Designing a nanobody against a RelE/ParE family toxin

How can a nanobody grip a surface where arginines and a lysine lie beside hydrophobic side chains and exposed backbone? Covering hydrophobic groups is favourable, but polar groups stripped of water need new partners. This site, on the strands and loops of a RelE/ParE family toxin from a bacterial type II toxin-antitoxin system, poses that problem. No experiments stand behind the structures or binding outcomes here; all are predictions.

Target: MYQVNFTSNAESDLSRLDPPVAQQVLRKLKWLAENIDAIKPEPLTGQWQGVFKLRVGDYRVLYTYDRTQNKIVVHFVRHRREVYKSK

Starting nanobody: EVQLVESGGRLVRTGGSLRLSCAASGDIFNIIALGWFRQAPGKEREVVAEILNIEGRTWHADFVKGRFTISRDNAKNTVYLQMNSLKPEDTAVYYCAAFDFSDDDDEYNHWGQGTQVTVSS

Predicted complex (target, then binder):
Amino acid sequence: MYQVNFTSNAESDLSRLDPPVAQQVLRKLKWLAENIDAIKPEPLTGQWQGVFKLRVGDYRVLYTYDRTQNKIVVHFVRHRREVYKSK
Amino acid sequence: EVQLVESGGRLVRTGGSLRLSCAASGDIFNIIALGWFRQAPGKEREVVAEILNIEGRTWHADFVKGRFTISRDNAKNTVYLQMNSLKPEDTAVYYCAAFDFSDDDDEYNHWGQGTQVTVSS
Repeated sequence: MYQVNFTSNAESDLSRLDPPVAQQVLRKLKWLAENIDAIKPEPLTGQWQGVFKLRVGDYRVLYTYDRTQNKIVVHFVRHRREVYKSK
Repeated sequence: EVQLVESGGRLVRTGGSLRLSCAASGDIFNIIALGWFRQAPGKEREVVAEILNIEGRTWHADFVKGRFTISRDNAKNTVYLQMNSLKPEDTAVYYCAAFDFSDDDDEYNHWGQGTQVTVSS
């Protein structure tokens, strides 16, 4: 089972969430820590190998992980932004 | 609103150096990555370099490797592109861009107005 660490930015992000949302995020992160070796993590696009996103409702969690240390590092927890263009 | 303002583009001779700046302001809290793109007349816009807003991770396109370096000053919310050993083929409008999360967002969704770089023979 992986340990979940939070950067200062991620801790600040969590503190700004409504408590029910923060609990939802923490529950999903616990699930991730228990299952990350059994799933295919969703990468952040493009050139960013080793950087992943986790979807929690309207929120996205940006994380990295280290299989050798069994650590997940959460960097950001941010609300998704709608694109207001025609597409 | 995110606002990106490029500066520093000018005419330089082949072999010269130039540093571009991109100042980010406004609602920048959700920005995940910034990058430099360029577009020469009659060509498609292409990515030059990117910097991820974690651990300072960077990426550079092969055609600029060893010549261009992206960097960031977090205190100033400013991203730089150091351009060395410039070639006429580097002549283009250079754009600063940024992206944040969305449901389908593997695309940059904030763009500056661009700064012209011209490299003479």

Numbering is sequential along each chain, not by an antibody scheme. Each variant edits the template, the best nanobody so far, and only an improvement replaces it.

Q: The edits are N to Y at position 30 (CDR1) and W to T at position 59 (CDR2). N30 grazes target R78 and R81, and W59 rests on target Q47. Predict the outcome for complex formation.

A: It is predicted to be essentially unaffected. Y30 lies against both arginines, while T59 finds no lasting partner. A gain and a loss may cancel.

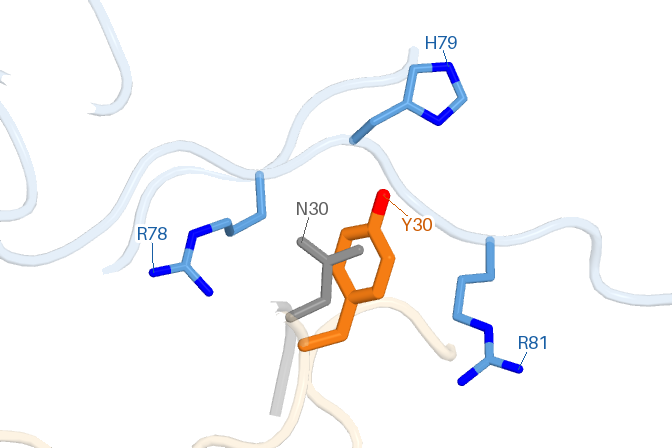
N30Y (old side chain gray, new orange) with target R78, H79 and R81 (blue). Here and below, any dashes link polar atoms that lie close in one sampled model; the text goes by what most predictions agree on, which may be fewer bonds.

Q: In CDR3, S102 brushes target R60, R80, R81 and V83, while D106 touches target T45 and salt-bridges K53. Do S to T at position 102 and D to N at position 106 affect binding at all?

A: Yes, they strengthen predicted binding, and both enter the template. T102 nestles against target R60 and R78 through R81, hydrogen-bonding to R81's backbone. N106 hydrogen-bonds to target T45 and K53. Threonine's extra methyl may improve the fit, but neither edit can be credited alone.

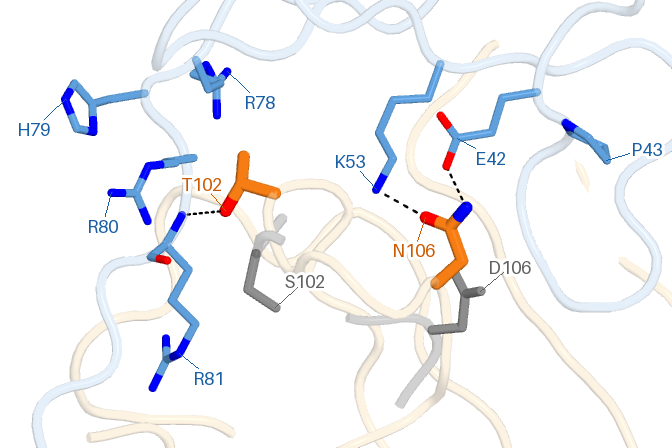
S102T and D106N with target E42, P43, K53 and R78 through R81.

Q: Binder D103 salt-bridges target R81 and bonds through its backbone to K53; binder N106 bonds to target T45 and K53. True or false: D to S at position 103 with N to D at position 106 strengthens binding.

A: False; predicted binding is essentially unchanged. S103 gives up the bridge to target R81, while D106 bridges target K53 and R60, perhaps compensating.

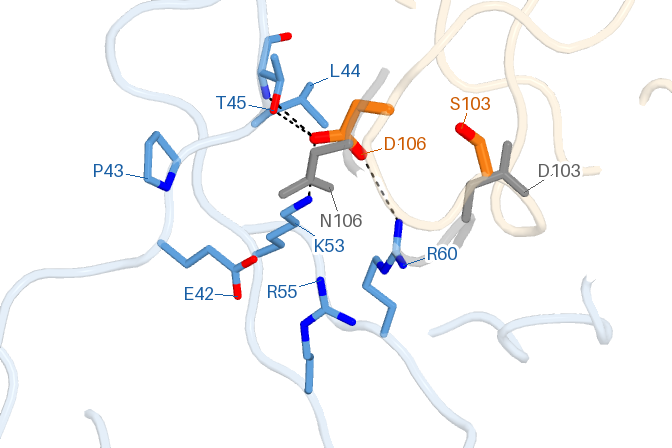
D103S and N106D with target T45, K53, R55 and R60.

Q: Binder N30 now touches and hydrogen-bonds to target R78. Quick check on N to L at position 30: gain, loss, or wash?

A: A predicted loss. Leucine meets target E82 instead. Its side chain cannot hydrogen-bond to arginine, which probably explains the cost.

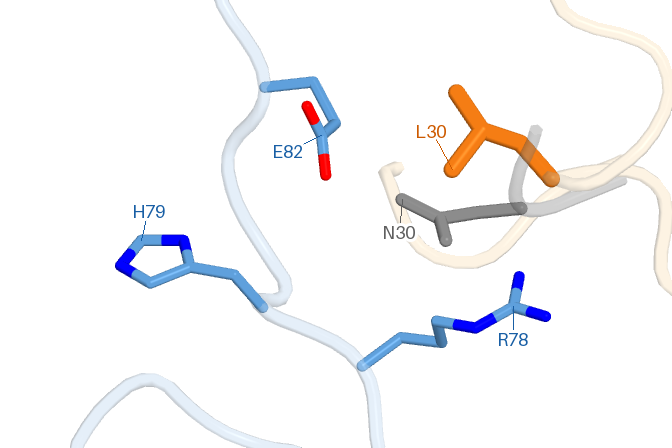
N30L with target R78, H79 and E82.

Q: The edits are E to L at position 50 (CDR2) and H to Y at position 110 (CDR3). E50 leans on target W48, and H110 skims target R81. Describe the binding consequence.

A: Decline, as modelled. The nanobody docks differently, with L50 against target V51 and H75 and Y110 lacking a stable contact. Neither edit's share is clear.

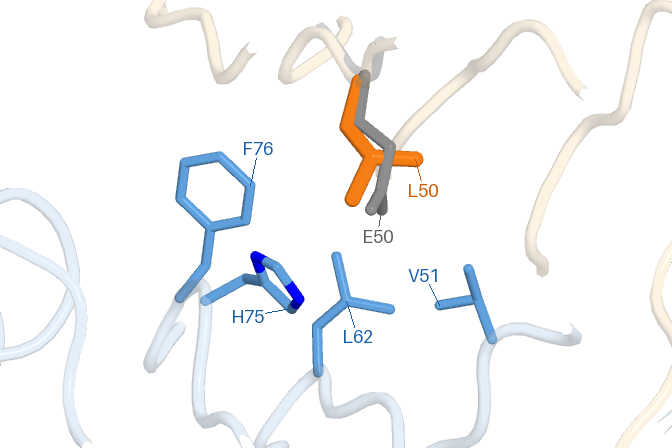
E50L with target V51, L62, H75 and F76, the old binder laid onto the new pose.

Q: In CDR1, F29 lies against target R78 and bonds to it through the binder's backbone. Predict how F to S at position 29 affects complex formation.

A: Complex formation is predicted to be favoured, and S29 joins the template. The backbone bond survives, and binder I32 gains contact with target L62. Removing the ring may let the loop settle better.

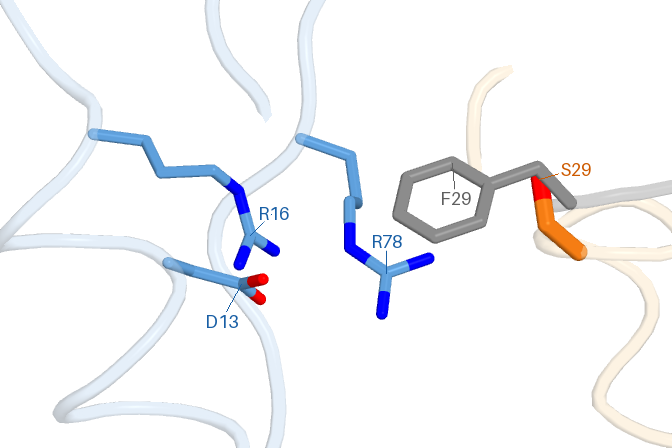
F29S with target D13, R16 and R78.

Q: Binder T102 touches target H79 and R80 and pairs backbones with R81. Does T to L at position 102 do anything to binding?

A: Yes, it greatly weakens predicted binding. Leucine touches target R78 through R81, but the backbone bond disappears. Its bulk probably holds the two main chains apart.

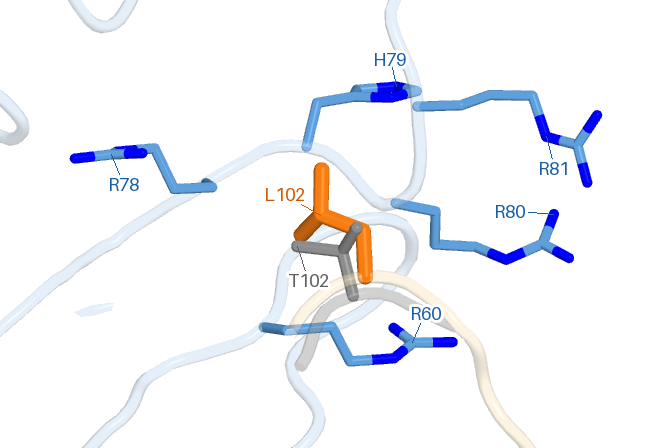
T102L with target R60 and R78 through R81.

Q: Binder N106 hydrogen-bonds to target E42, K53 and T45. True or false: N to H at position 106 strengthens binding.

A: False; predicted binding gets much weaker. Histidine holds no steady contact, suggesting that its ring fits this polar niche poorly.

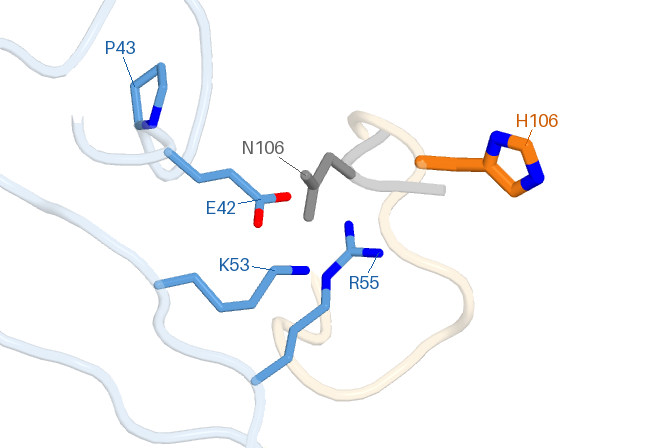
N106H with target E42, P43, K53 and R55.

Q: In CDR3, F99 rests on target L44 and T45. Is F to I at position 99 a gain, loss, or wash?

A: A predicted gain, carried into the template. I99 touches only target T45, but binder A33, D105 and N106 gain contacts with target W48, K53 and L44, respectively. A smaller hydrophobic side chain may let its neighbours approach.

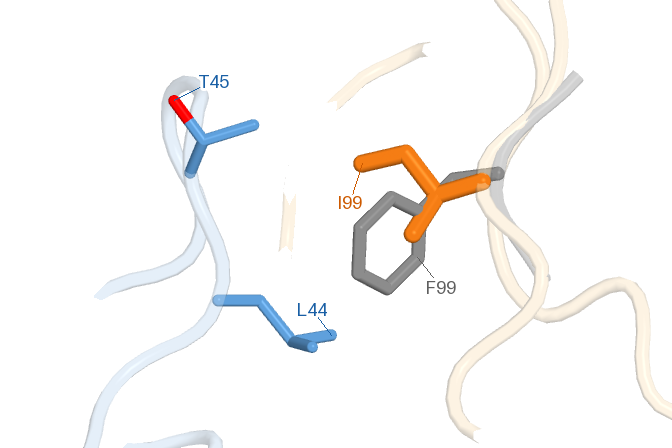
F99I with target L44 and T45.

Q: In CDR3, F101 sits against target R60, L62, F76 and R78, its backbone bonding to K53. Binder N106 engages target E42 through T45 and K53. What verdict describes binding after F to R at position 101 and N to S at position 106?

A: Decline, and a steep predicted one. No reliable pose emerges. Arginine might be repelled by the target's arginines, though this variant alone cannot separate the edits.

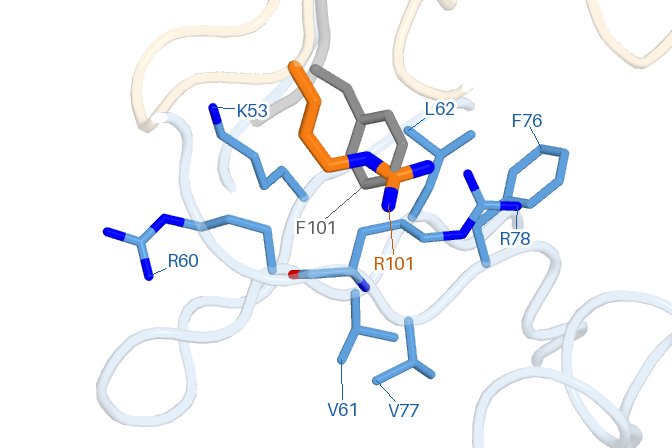
F101R laid onto the template's pose, with target R60, L62, F76 and R78.

Q: Binder N30 still hydrogen-bonds to target R78. Predict the outcome of N to Q at position 30.

A: Complex formation is predicted to be strongly disfavoured. Glutamine only grazes that arginine. It keeps the amide, but an extra methylene apparently misplaces it.

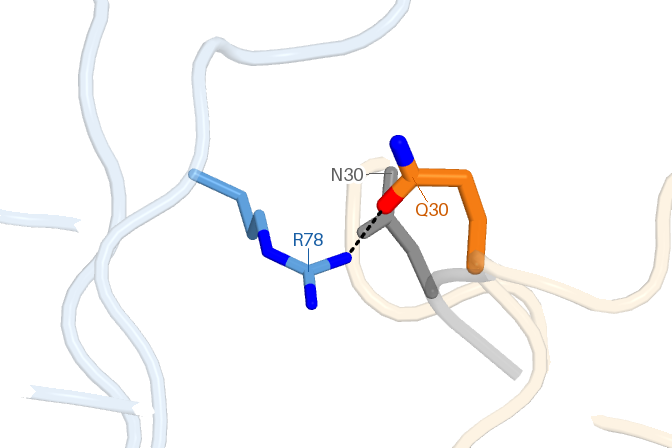
N30Q with target R78.

Q: In CDR2, E55 lies against target H75. Does E to R at position 55 change binding?

A: Yes, it sharply weakens modelled binding. R55 has no lasting partner. Reversing the charge near a basic surface is a plausible cause.

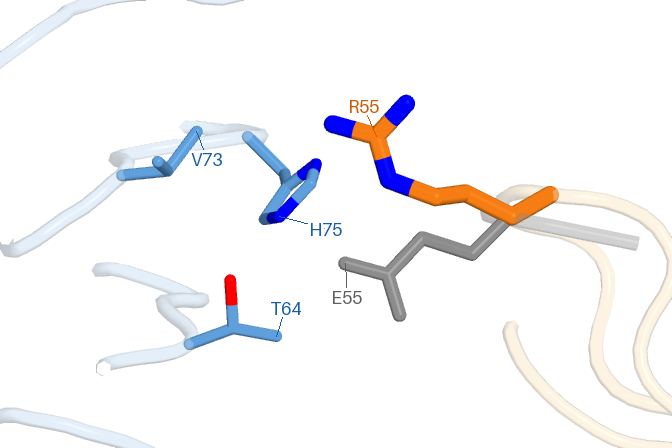
E55R with target T64, V73 and H75.

Q: In CDR2, I54 presses on target H75 and F76. True or false: I to S at position 54 strengthens binding.

A: False; binding is predicted to be far weaker. The complex has no dependable arrangement, which suggests that small, polar serine removes a hydrophobic anchor.

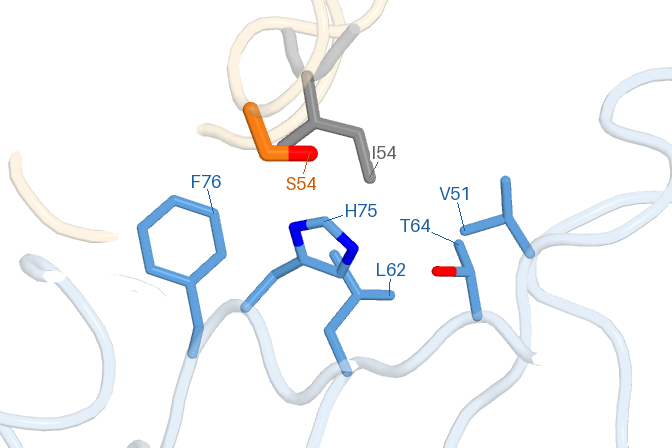
I54S with target V51, L62, T64, H75 and F76.

Q: L52 in CDR2 touches target W48, and the backbone of D104 in CDR3 bonds to target R55. Quick check on L to F at position 52 with D to G at position 104: gain, loss, or wash?

A: A large predicted loss. F52 shifts to target L44, T45, Q49 and V51, and target W48 also loses binder A33 and E50. G104 scarcely reaches target R55. Crowding by the ring, glycine's flexibility, or both could be responsible.

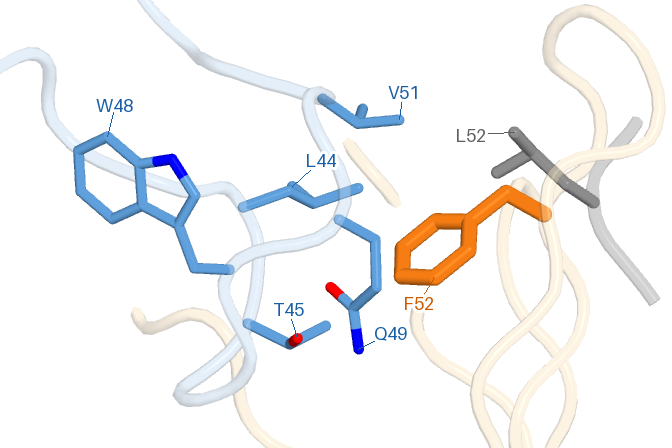
L52F with target L44, T45, W48, Q49 and V51.

Q: Binder N106 bonds to target E42, P43, T45 and K53 and touches L44. What is the binding consequence of N to S at position 106 alone?

A: None, to judge by the prediction. Serine keeps all those partners except P43. This points to the arginine at binder position 101 as the main liability in the earlier pair.

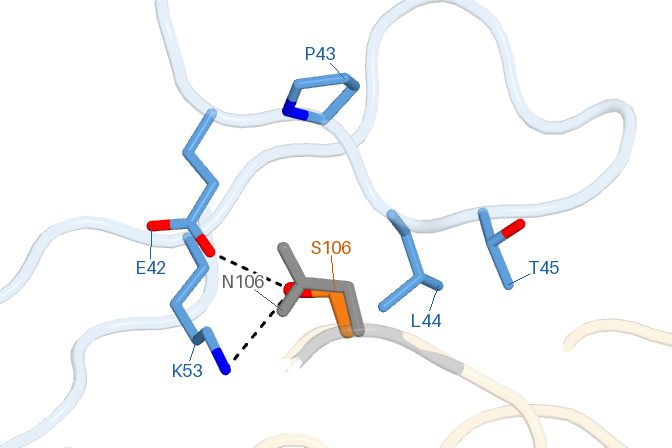
N106S with target E42 through T45 and K53.

Q: Binder D103 salt-bridges target R81, and its backbone bonds to target K53. Predict the outcome of D to E at position 103.

A: Complex formation is predicted to stay about the same. Glutamate preserves both interactions, so the extra length seems tolerated.

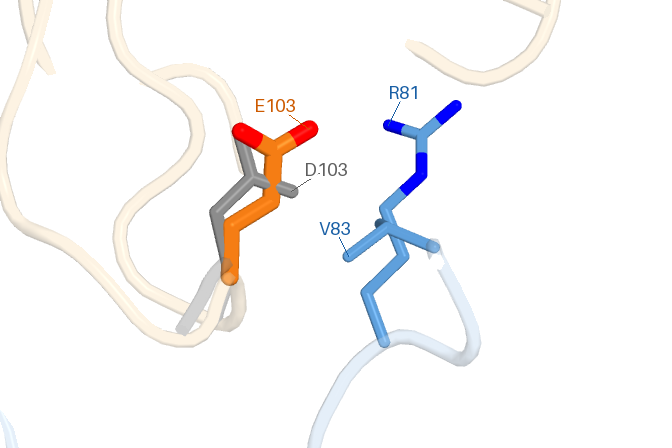
D103E with target R81 and V83.

Q: In CDR2, R57 rests on target W48 and bonds to Q49's backbone; binder N106 engages target E42 through T45 and K53. Do R to K at position 57 and N to H at position 106 alter binding?

A: Yes, they weaken predicted binding greatly. K57 keeps only target W48. H106 bonds to target E42 and K53 but loses P43 through T45. Histidine was costly alone, so it may account for much of this.

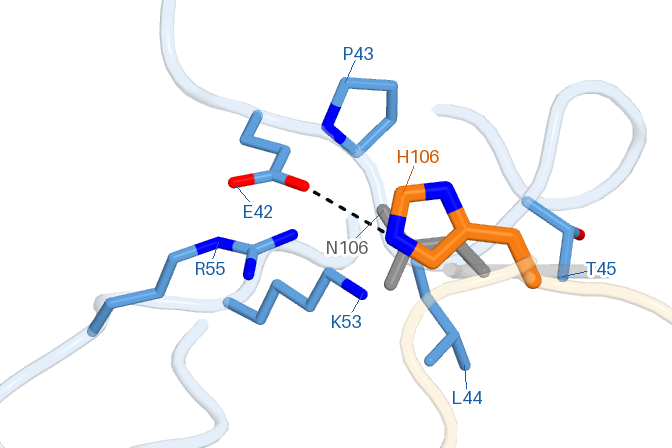
N106H with target E42 through T45, K53 and R55.

The best design carries F to S at position 29, F to I at position 99, S to T at position 102 and D to N at position 106. It is predicted to bind far better than the start, with moderate confidence in the modelled interface.

Final nanobody: EVQLVESGGRLVRTGGSLRLSCAASGDISNIIALGWFRQAPGKEREVVAEILNIEGRTWHADFVKGRFTISRDNAKNTVYLQMNSLKPEDTAVYYCAAIDFTDDDNEYNHWGQGTQVTVSS

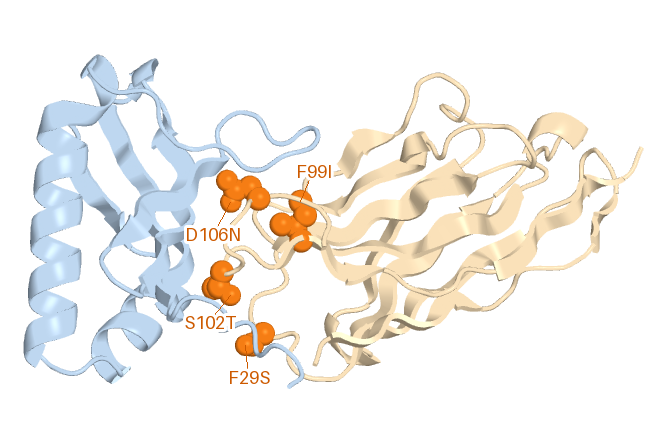
The final complex, with the target pale blue, the binder pale orange and changed side chains as orange spheres.

The predictions favour a hydrophobic centre, with binder F101 against target L62, F76 and nearby arginines, binder I54 against target H75 and F76, and probably leucine at position 52 against target W48. Around it they favour compact polar side chains: asparagine at position 30 for target R78, threonine at 102 beside the target's R81 backbone, and asparagine or serine at 106 for target E42, T45 and K53. Glutamate suits binder position 55, and either acid serves at 103.

Serine at binder position 29 and isoleucine at 99 are both preferred to phenylalanine. The predictions argue against leucine or glutamine at 30, serine at 54, leucine at 102, histidine at 106, and arginine at 55 or, by inference, at 101.